The starting design is an 88-residue helical minibinder against the nucleoid-associated protein HKO74_13010 from Pseudomonadota.

Target sequence: MKGGIGQLMKQAQQMQADMKKAQEEMASISVTGESGAGMVRITMTCQHQVQAVNIDDSLLDDDKEMLEDLITAAFNDAIRKVEKTVQEKFSGMTAGMQLPPGMKLPF

Starting binder sequence: SIIAAPVGLVSDMYLFIIRESVRKGEDPEMRDEAARNLIELLQRFVDVPSAREVVLEKARELREALKNVDHEEIRRGIEEVIEKAESN

Backbone model:
Amino acid sequence: MKGGIGQLMKQAQQMQADMKKAQEEMASISVTGESGAGMVRITMTCQHQVQAVNIDDSLLDDDKEMLEDLITAAFNDAIRKVEKTVQEKFSGMTAGMQLPPGMKLPF
Amino acid sequence: SIIAAPVGLVSDMYLFIIRESVRKGEDPEMRDEAARNLIELLQRFVDVPSAREVVLEKARELREALKNVDHEEIRRGIEEVIEKAESN
């Protein structure tokens, strides 16, 4: 059974390397969350490093509470987009896996 | 979770290798390499909220699988993962 276990080891190592690469690439992928028809925009990496906040000048003389609400909404929109990007990057990593006889998946 | 599924799958692949090695008393070098690889995987994803539960589960399974194996460095690595997962 060493041949089958050795093959499983190589397969696990390859998948782990792919996951490491995908996670590291998240640091280089940015999304922009928006609110107020684009008047507030927040750019962050898919590892949640905030890179920029842009607020349209028209909001600076407006209701502070409205600005705070728009900033909150833009952050939540950015977070949603990060989550979607992570899902797309990791999607399919388990597809086509061939497991040894008798091995059970945790799900 | 899309992230939890591959973490769990790769963990189970390593756990299968480890459990077979322990059961048969064979290939301790491969067992230890699989354990170190699994610890590294779990350390990498312990701070990812959607993976935290599976990380903790698999770290505990690894601890149980190696409970009678005398390897202090590996045991310490397992406990560090568990402590971090429980504190998140």

The binder's first helix supplies most of the interface. Its I2 and I3 rest against target F90, while L9 and M13 bridge the target's N-terminal helix and C-terminal loop. Binder Y14, F16 and I17 cover target I5, L8, M9 and A12, and Y14 hydrogen-bonds to target Q16. The second helix follows the target from M9 to Q23.

All structures and effects on binding described here are computed predictions, not measurements. Each candidate is compared with the baseline, the best design up to that point, and substitutions always refer to the binder.

## Candidate 1

Should I worry that D12Y, E20S, K24H and A34I might wreck binding?

Result: No, predicted binding is about the same, and the baseline stays. In the first helix, binder D12 touches target P106, while tyrosine also reaches M103 and hydrogen-bonds to the backbone of K104. However, binder S20 gives up the contact with target I5, and binder E33 loses its hydrogen bond to target Q13. The gains and losses may cancel.

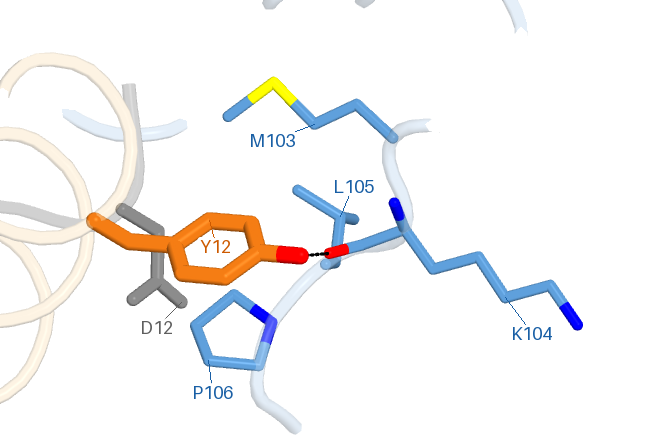
D12Y, with the old side chain in gray, the new one in orange, and target M103, K104, L105 and P106 in blue. Here and below, any dashes link polar atoms that lie close in one sampled model; the text follows the consensus of the predictions, so the two can differ.

## Candidate 2

What is the verdict on G8E: a help, a hindrance or neither?

Result: Neither, as modelled, so it is not kept. Glycine and glutamate at this first-helix position both only graze target P106, which suggests that the added side chain finds little to engage.

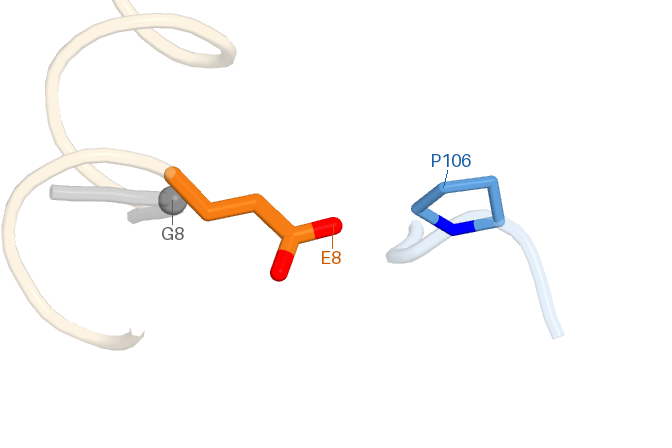
G8E beside target P106.

## Candidate 3

Could you tell me whether I2V, I3M, F16Y and E33N improve affinity?

Result: No, predicted affinity is steady, and the baseline stands. The shorter binder V2 keeps target Q87 but loses F90, while binder M3 keeps target F90 but loses V86. Binder Y16 covers target I5, L8 and M103 as phenylalanine does, though not P100. In the second helix, N33 lacks glutamate's hydrogen bond to target Q13. The contacts do not explain why these losses are tolerated.

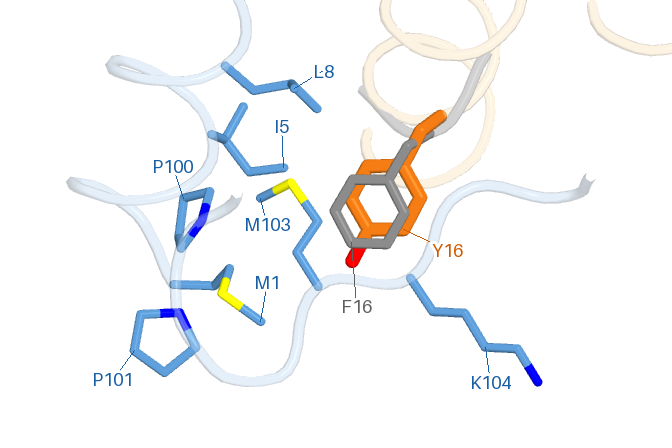
F16Y with target residues including I5, L8, P100 and M103.

## Candidate 4

Is there reason to fear that E26Q spoils binding?

Result: No, it is predicted to leave binding alone and is not adopted. Neither side chain at this loop position makes lasting contact with the target, so the charge probably matters little. Binder F16 loses target M103 at no evident cost.

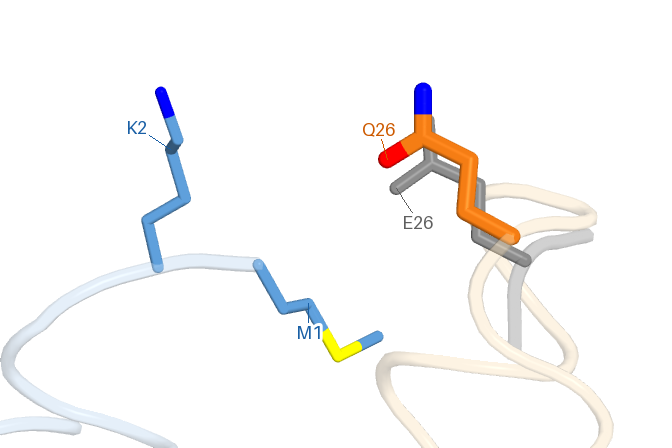
E26Q with target M1 and K2.

## Candidate 5

Does K24R help binding, hinder it or do neither?

Result: Neither, according to the prediction, so lysine stays. Binder K24 in the first helix only brushes target M1, and arginine finds no steady partner. Exchanging positive side chains at the edge of the interface appears to change little.

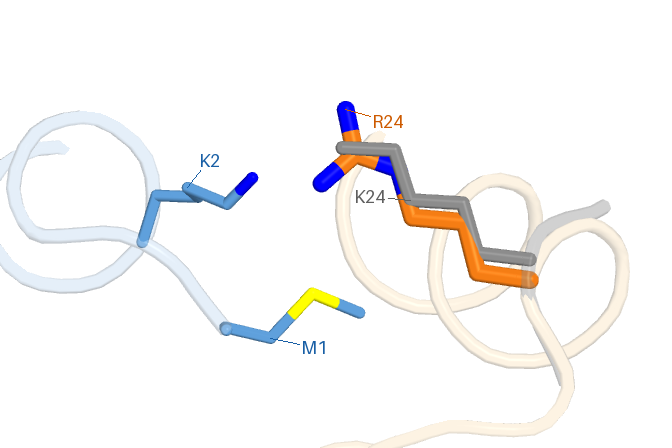
K24R with target M1 and K2.

## Candidate 6

Do V10L, D27A, R44Y and K58R raise affinity?

Result: No, computed affinity holds level, and the set is left behind. Binder V10 touches target M15, and the larger leucine adds A12, Q16 and M19. In the second helix, R44Y removes a positive charge near target K20 and trades hydrogen bonding with target Q23 for E24. These changes look attractive, but binder L9 loses target M97 and binder L41 loses target M19, which may offset them.

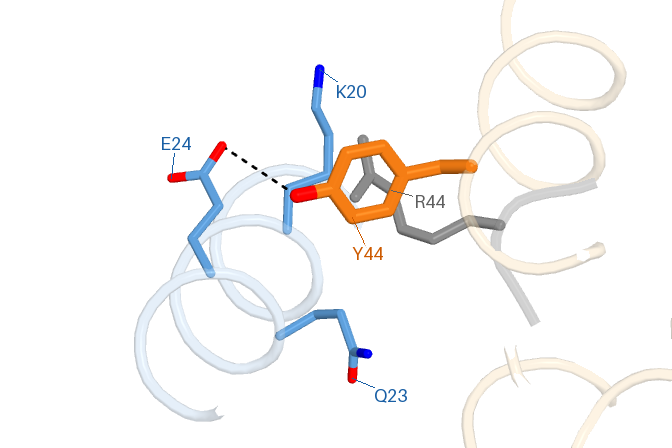
R44Y with target K20, Q23 and E24.

## Candidate 7

I am concerned that I17M could damage binding. Should I be?

Result: No, modelled binding is much the same, and the baseline is retained. Both side chains reach from the first helix to target I5, L8 and M9. Contacts with the target's loop shift elsewhere, but this nonpolar patch seems to accept either hydrophobic residue.

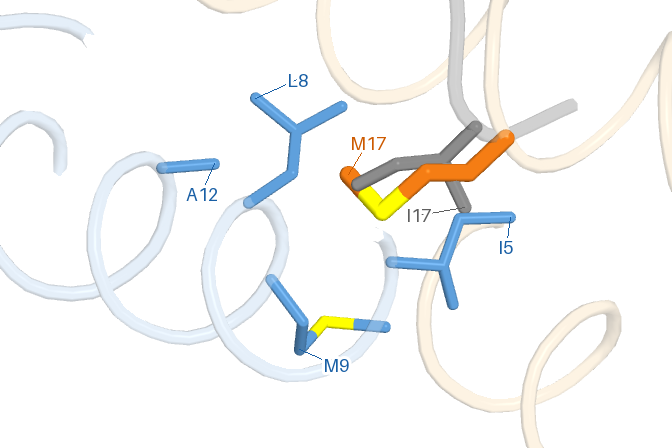
I17M with target I5, L8, M9 and A12.

## Candidate 8

How would you judge L9F, D12F, D27Q and K58S: help, hindrance or neither?

Result: Neither is the prediction, and none is carried forward. Binder F9 keeps leucine's contacts with target M15, M97, L99 and L105 but loses T94. Binder position 12 switches from target P106 to M103. The aromatic rings seem to redistribute packing along the target's loop without improving it.

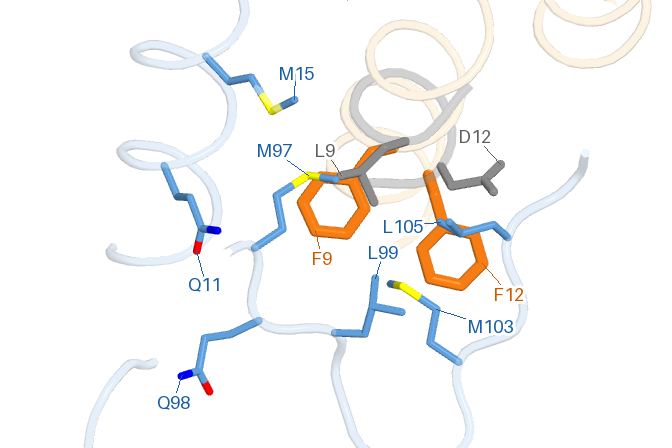
L9F and D12F with target residues including M15, M97, L99, M103 and L105.

## Candidate 9

Would A5F, Y14S, A34L and R44W improve affinity?

Result: No, predicted affinity drops, and the baseline stays. Binder S14 still hydrogen-bonds to target Q16 but lacks the ring that lies against target M9 and A12. Binder W44 loses arginine's hydrogen bonding to target Q23 and reaches M26 and Q47. Although binder F5 gains target T94, binder M13 comes away from target L8 and A12. Poorer packing on the target's N-terminal helix is a plausible cause, but no substitution can be singled out.

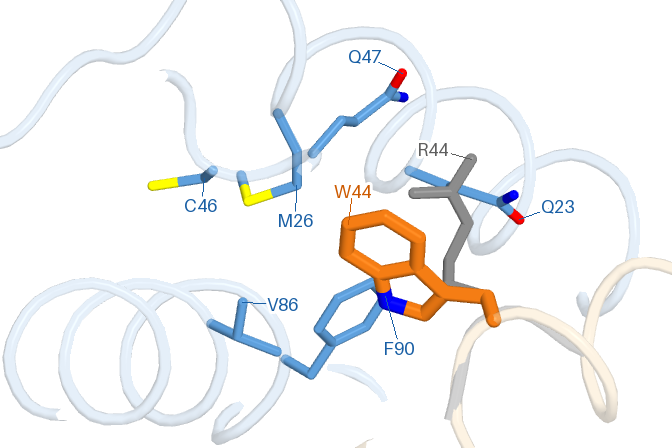
R44W, with the old binder laid onto the new pose, and target residues including Q23, M26 and Q47.

## Candidate 10

Should I be nervous that P6G might ruin binding?

Result: No, it is predicted to enhance binding, and this becomes the baseline. Binder P6 presses against target M19, whereas glycine only skims M15, M19 and F107. Nearby packing rearranges: binder I2 gains target F107, binder A5 gains target P106, and binder L9 gains target M103 while leaving T94, M97 and L105. Removing the rigid proline ring may let the first helix settle better against the target's C-terminal end.

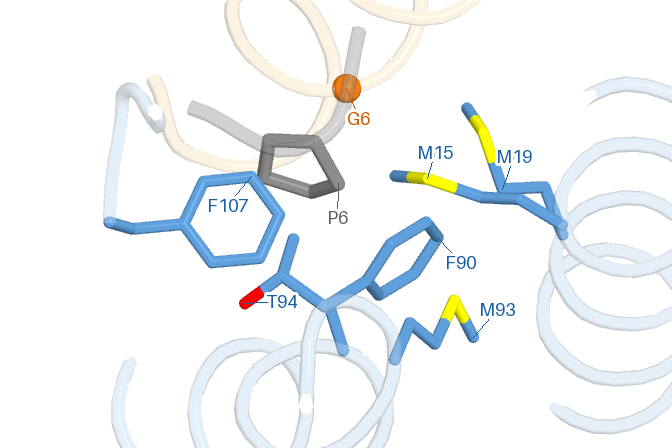
P6G with target residues including M15, M19, F90 and F107.

## Candidate 11

Are F16Y, E26T, M30L and V48L a help, a hindrance or neither?

Result: A help to predicted binding, and all four join P6G in the baseline. Binder M30 in the second helix is only in light contact with target I5 and M9, while leucine sits against M9. Binder Y16 keeps phenylalanine's partners, target I5, L8, P100 and M103. In the binder's loops, position 26 still has no steady contact and position 48 still grazes target Q23. Closer hydrophobic packing on target M9 could contribute, but the gain belongs to the set.

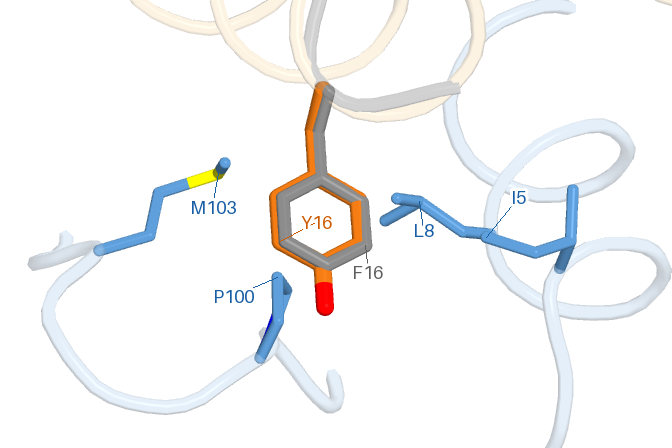
F16Y with target I5, L8, P100 and M103.

## Candidate 12

Can you say whether G6L, L9V, D12Q and I17V increase affinity?

Result: No, affinity is expected to fall, and the set is dropped. Leucine restores bulk at binder position 6, against target M19, F90 and M93. The shorter binder V9 leaves target M15, L99 and M103 for M97, L105 and F107, so it no longer bridges helix and loop. Binder Q12 and V17 keep their predecessors' partners. The changes at positions 6 and 9 may disturb the fit that glycine allows, though neither is tested alone.

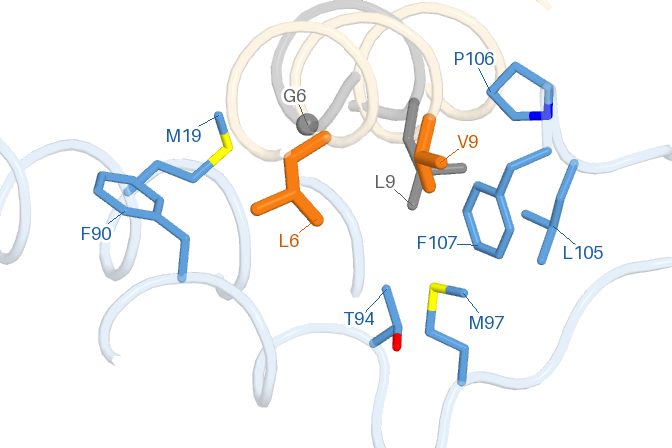
L9V and G6L with target residues including M19, F90, M97, L105 and F107.

## Candidate 13

Am I justified in worrying about I2S, M13I, Y14L and N68G?

Result: Yes, binding is predicted to be far worse, and the baseline holds. The small, polar binder S2 keeps target Q87 and F90 but loses V86, S91 and F107. Binder I13 loses methionine's reach to target Q11 and L99, and binder L14 loses both packing and hydrogen bonding with target Q16. Binder loop position 68 has no steady contact either way. The large drop probably reflects combined losses along the first helix.

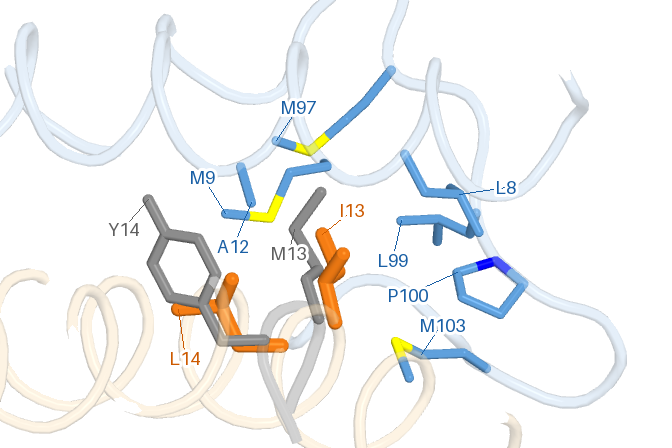
M13I and Y14L with target residues including L8, M9, A12, M97 and L99.

## Candidate 14

What is your verdict on Y14F alone: helpful, harmful or neither?

Result: Harmful to predicted binding, so tyrosine stays. Phenylalanine keeps the ring against target M9, A12 and Q16 and adds Q13, but it has no hydroxyl to bond with Q16. A new hydrogen bond from binder N37 to target Q13 does not make up the difference. This suggests that the hydroxyl matters. Serine keeps the bond in candidate 9, which also fares worse, hinting that the ring matters too.

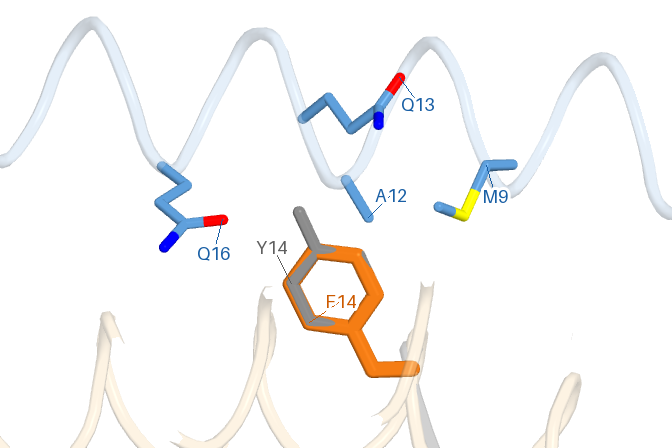
Y14F with target M9, A12, Q13 and Q16.

## Candidate 15

Would you tell me whether I2M improves affinity?

Result: No, computed affinity drops, and isoleucine remains. Near the start of the first helix, binder I2 fits among target V86, Q87, F90, S91 and F107, and methionine loses V86 and S91. A compact, branched side chain may suit this site better than a flexible one. That would fit valine being tolerated in candidate 3 and serine appearing in the much poorer candidate 13, though both come with other substitutions.

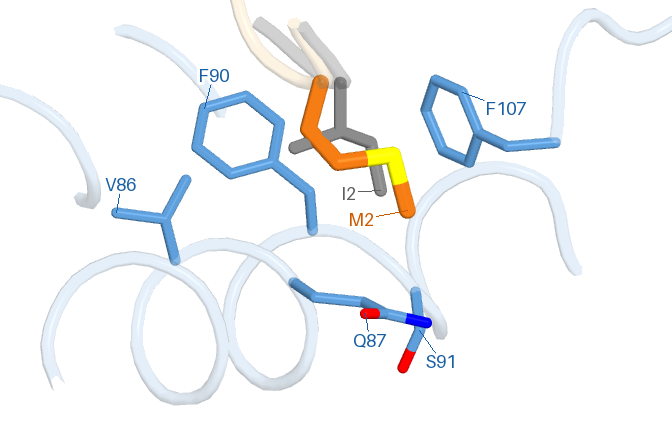
I2M with target V86, Q87, F90, S91 and F107.

## Candidate 16

Should I fear that Y14F, I17P, L30A and F45H will undo binding?

Result: Yes, predicted binding is far worse, and the baseline is unchanged. Binder P17 keeps target I5 but loses L8 and M9, and proline may also distort the helix because it lacks a backbone hydrogen-bond donor. Binder A30 scarcely reaches target M9, while binder H45 trades packing on target M19 and Q23 for a hydrogen bond to Q23. Y14F, already unfavorable alone, again removes the bond to target Q16. The further loss cannot be divided among the other three.

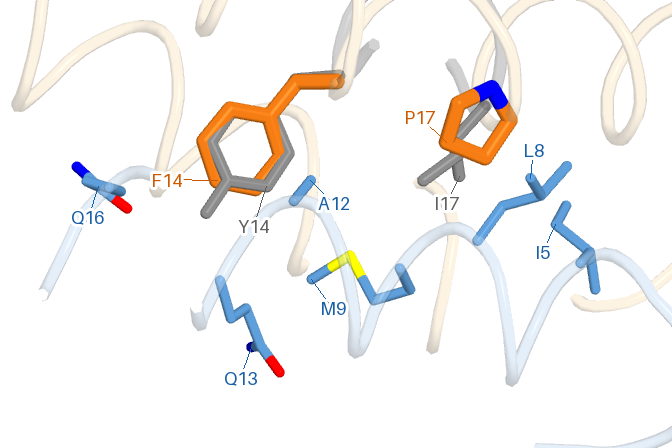
Y14F and I17P with target I5, L8, M9, A12, Q13 and Q16.

## The resulting design

The best design overall is candidate 11, which carries P6G, F16Y, E26T, M30L and V48L. It is predicted to bind far better than the starting design, with a confidently modelled interface.

Final binder sequence: SIIAAGVGLVSDMYLYIIRESVRKGTDPELRDEAARNLIELLQRFVDLPSAREVVLEKARELREALKNVDHEEIRRGIEEVIEKAESN

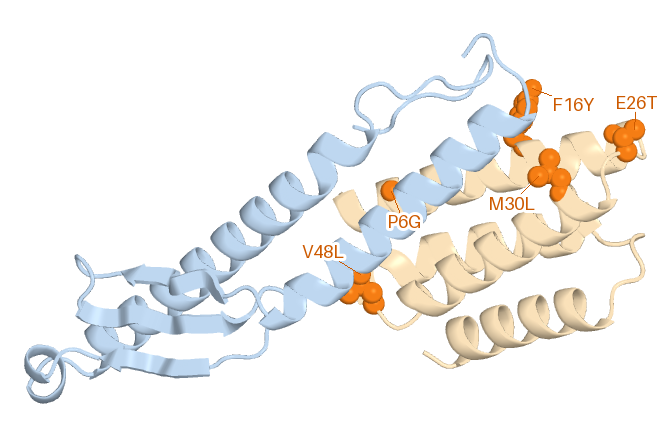
The final complex, with the target in pale blue, the binder in pale orange, and side chains that differ from the start as orange spheres.

## What this target wants

The predictions favor a largely hydrophobic helix face that spans the target's helices and C-terminal loop. At one end, binder I2 and I3 cover target V86 and F90, with isoleucine preferred over methionine at position 2. Glycine is favored over proline at binder position 6, apparently because it leaves room. Binder L9 and M13 offer nonpolar side chains long enough to bridge helix and loop.

Further along, the predictions favor tyrosine at binder position 14, with its ring on target M9 and A12 and its hydroxyl bonded to Q16. An aromatic residue at binder position 16 and isoleucine or methionine at 17 suit the patch around target I5 and L8. From the second helix, L30 and F45 add nonpolar cover for target M9 and M19.

Extra aromatic bulk at binder positions 9 and 12 and changes at the rim bring no clear predicted gain in the forms tried. The clearest things to avoid are Y14F and I2M. On the weaker evidence of combined substitutions, the predictions also disfavor bulk at binder position 6, proline at 17, and shorter or more polar replacements that give up the main hydrophobic contacts.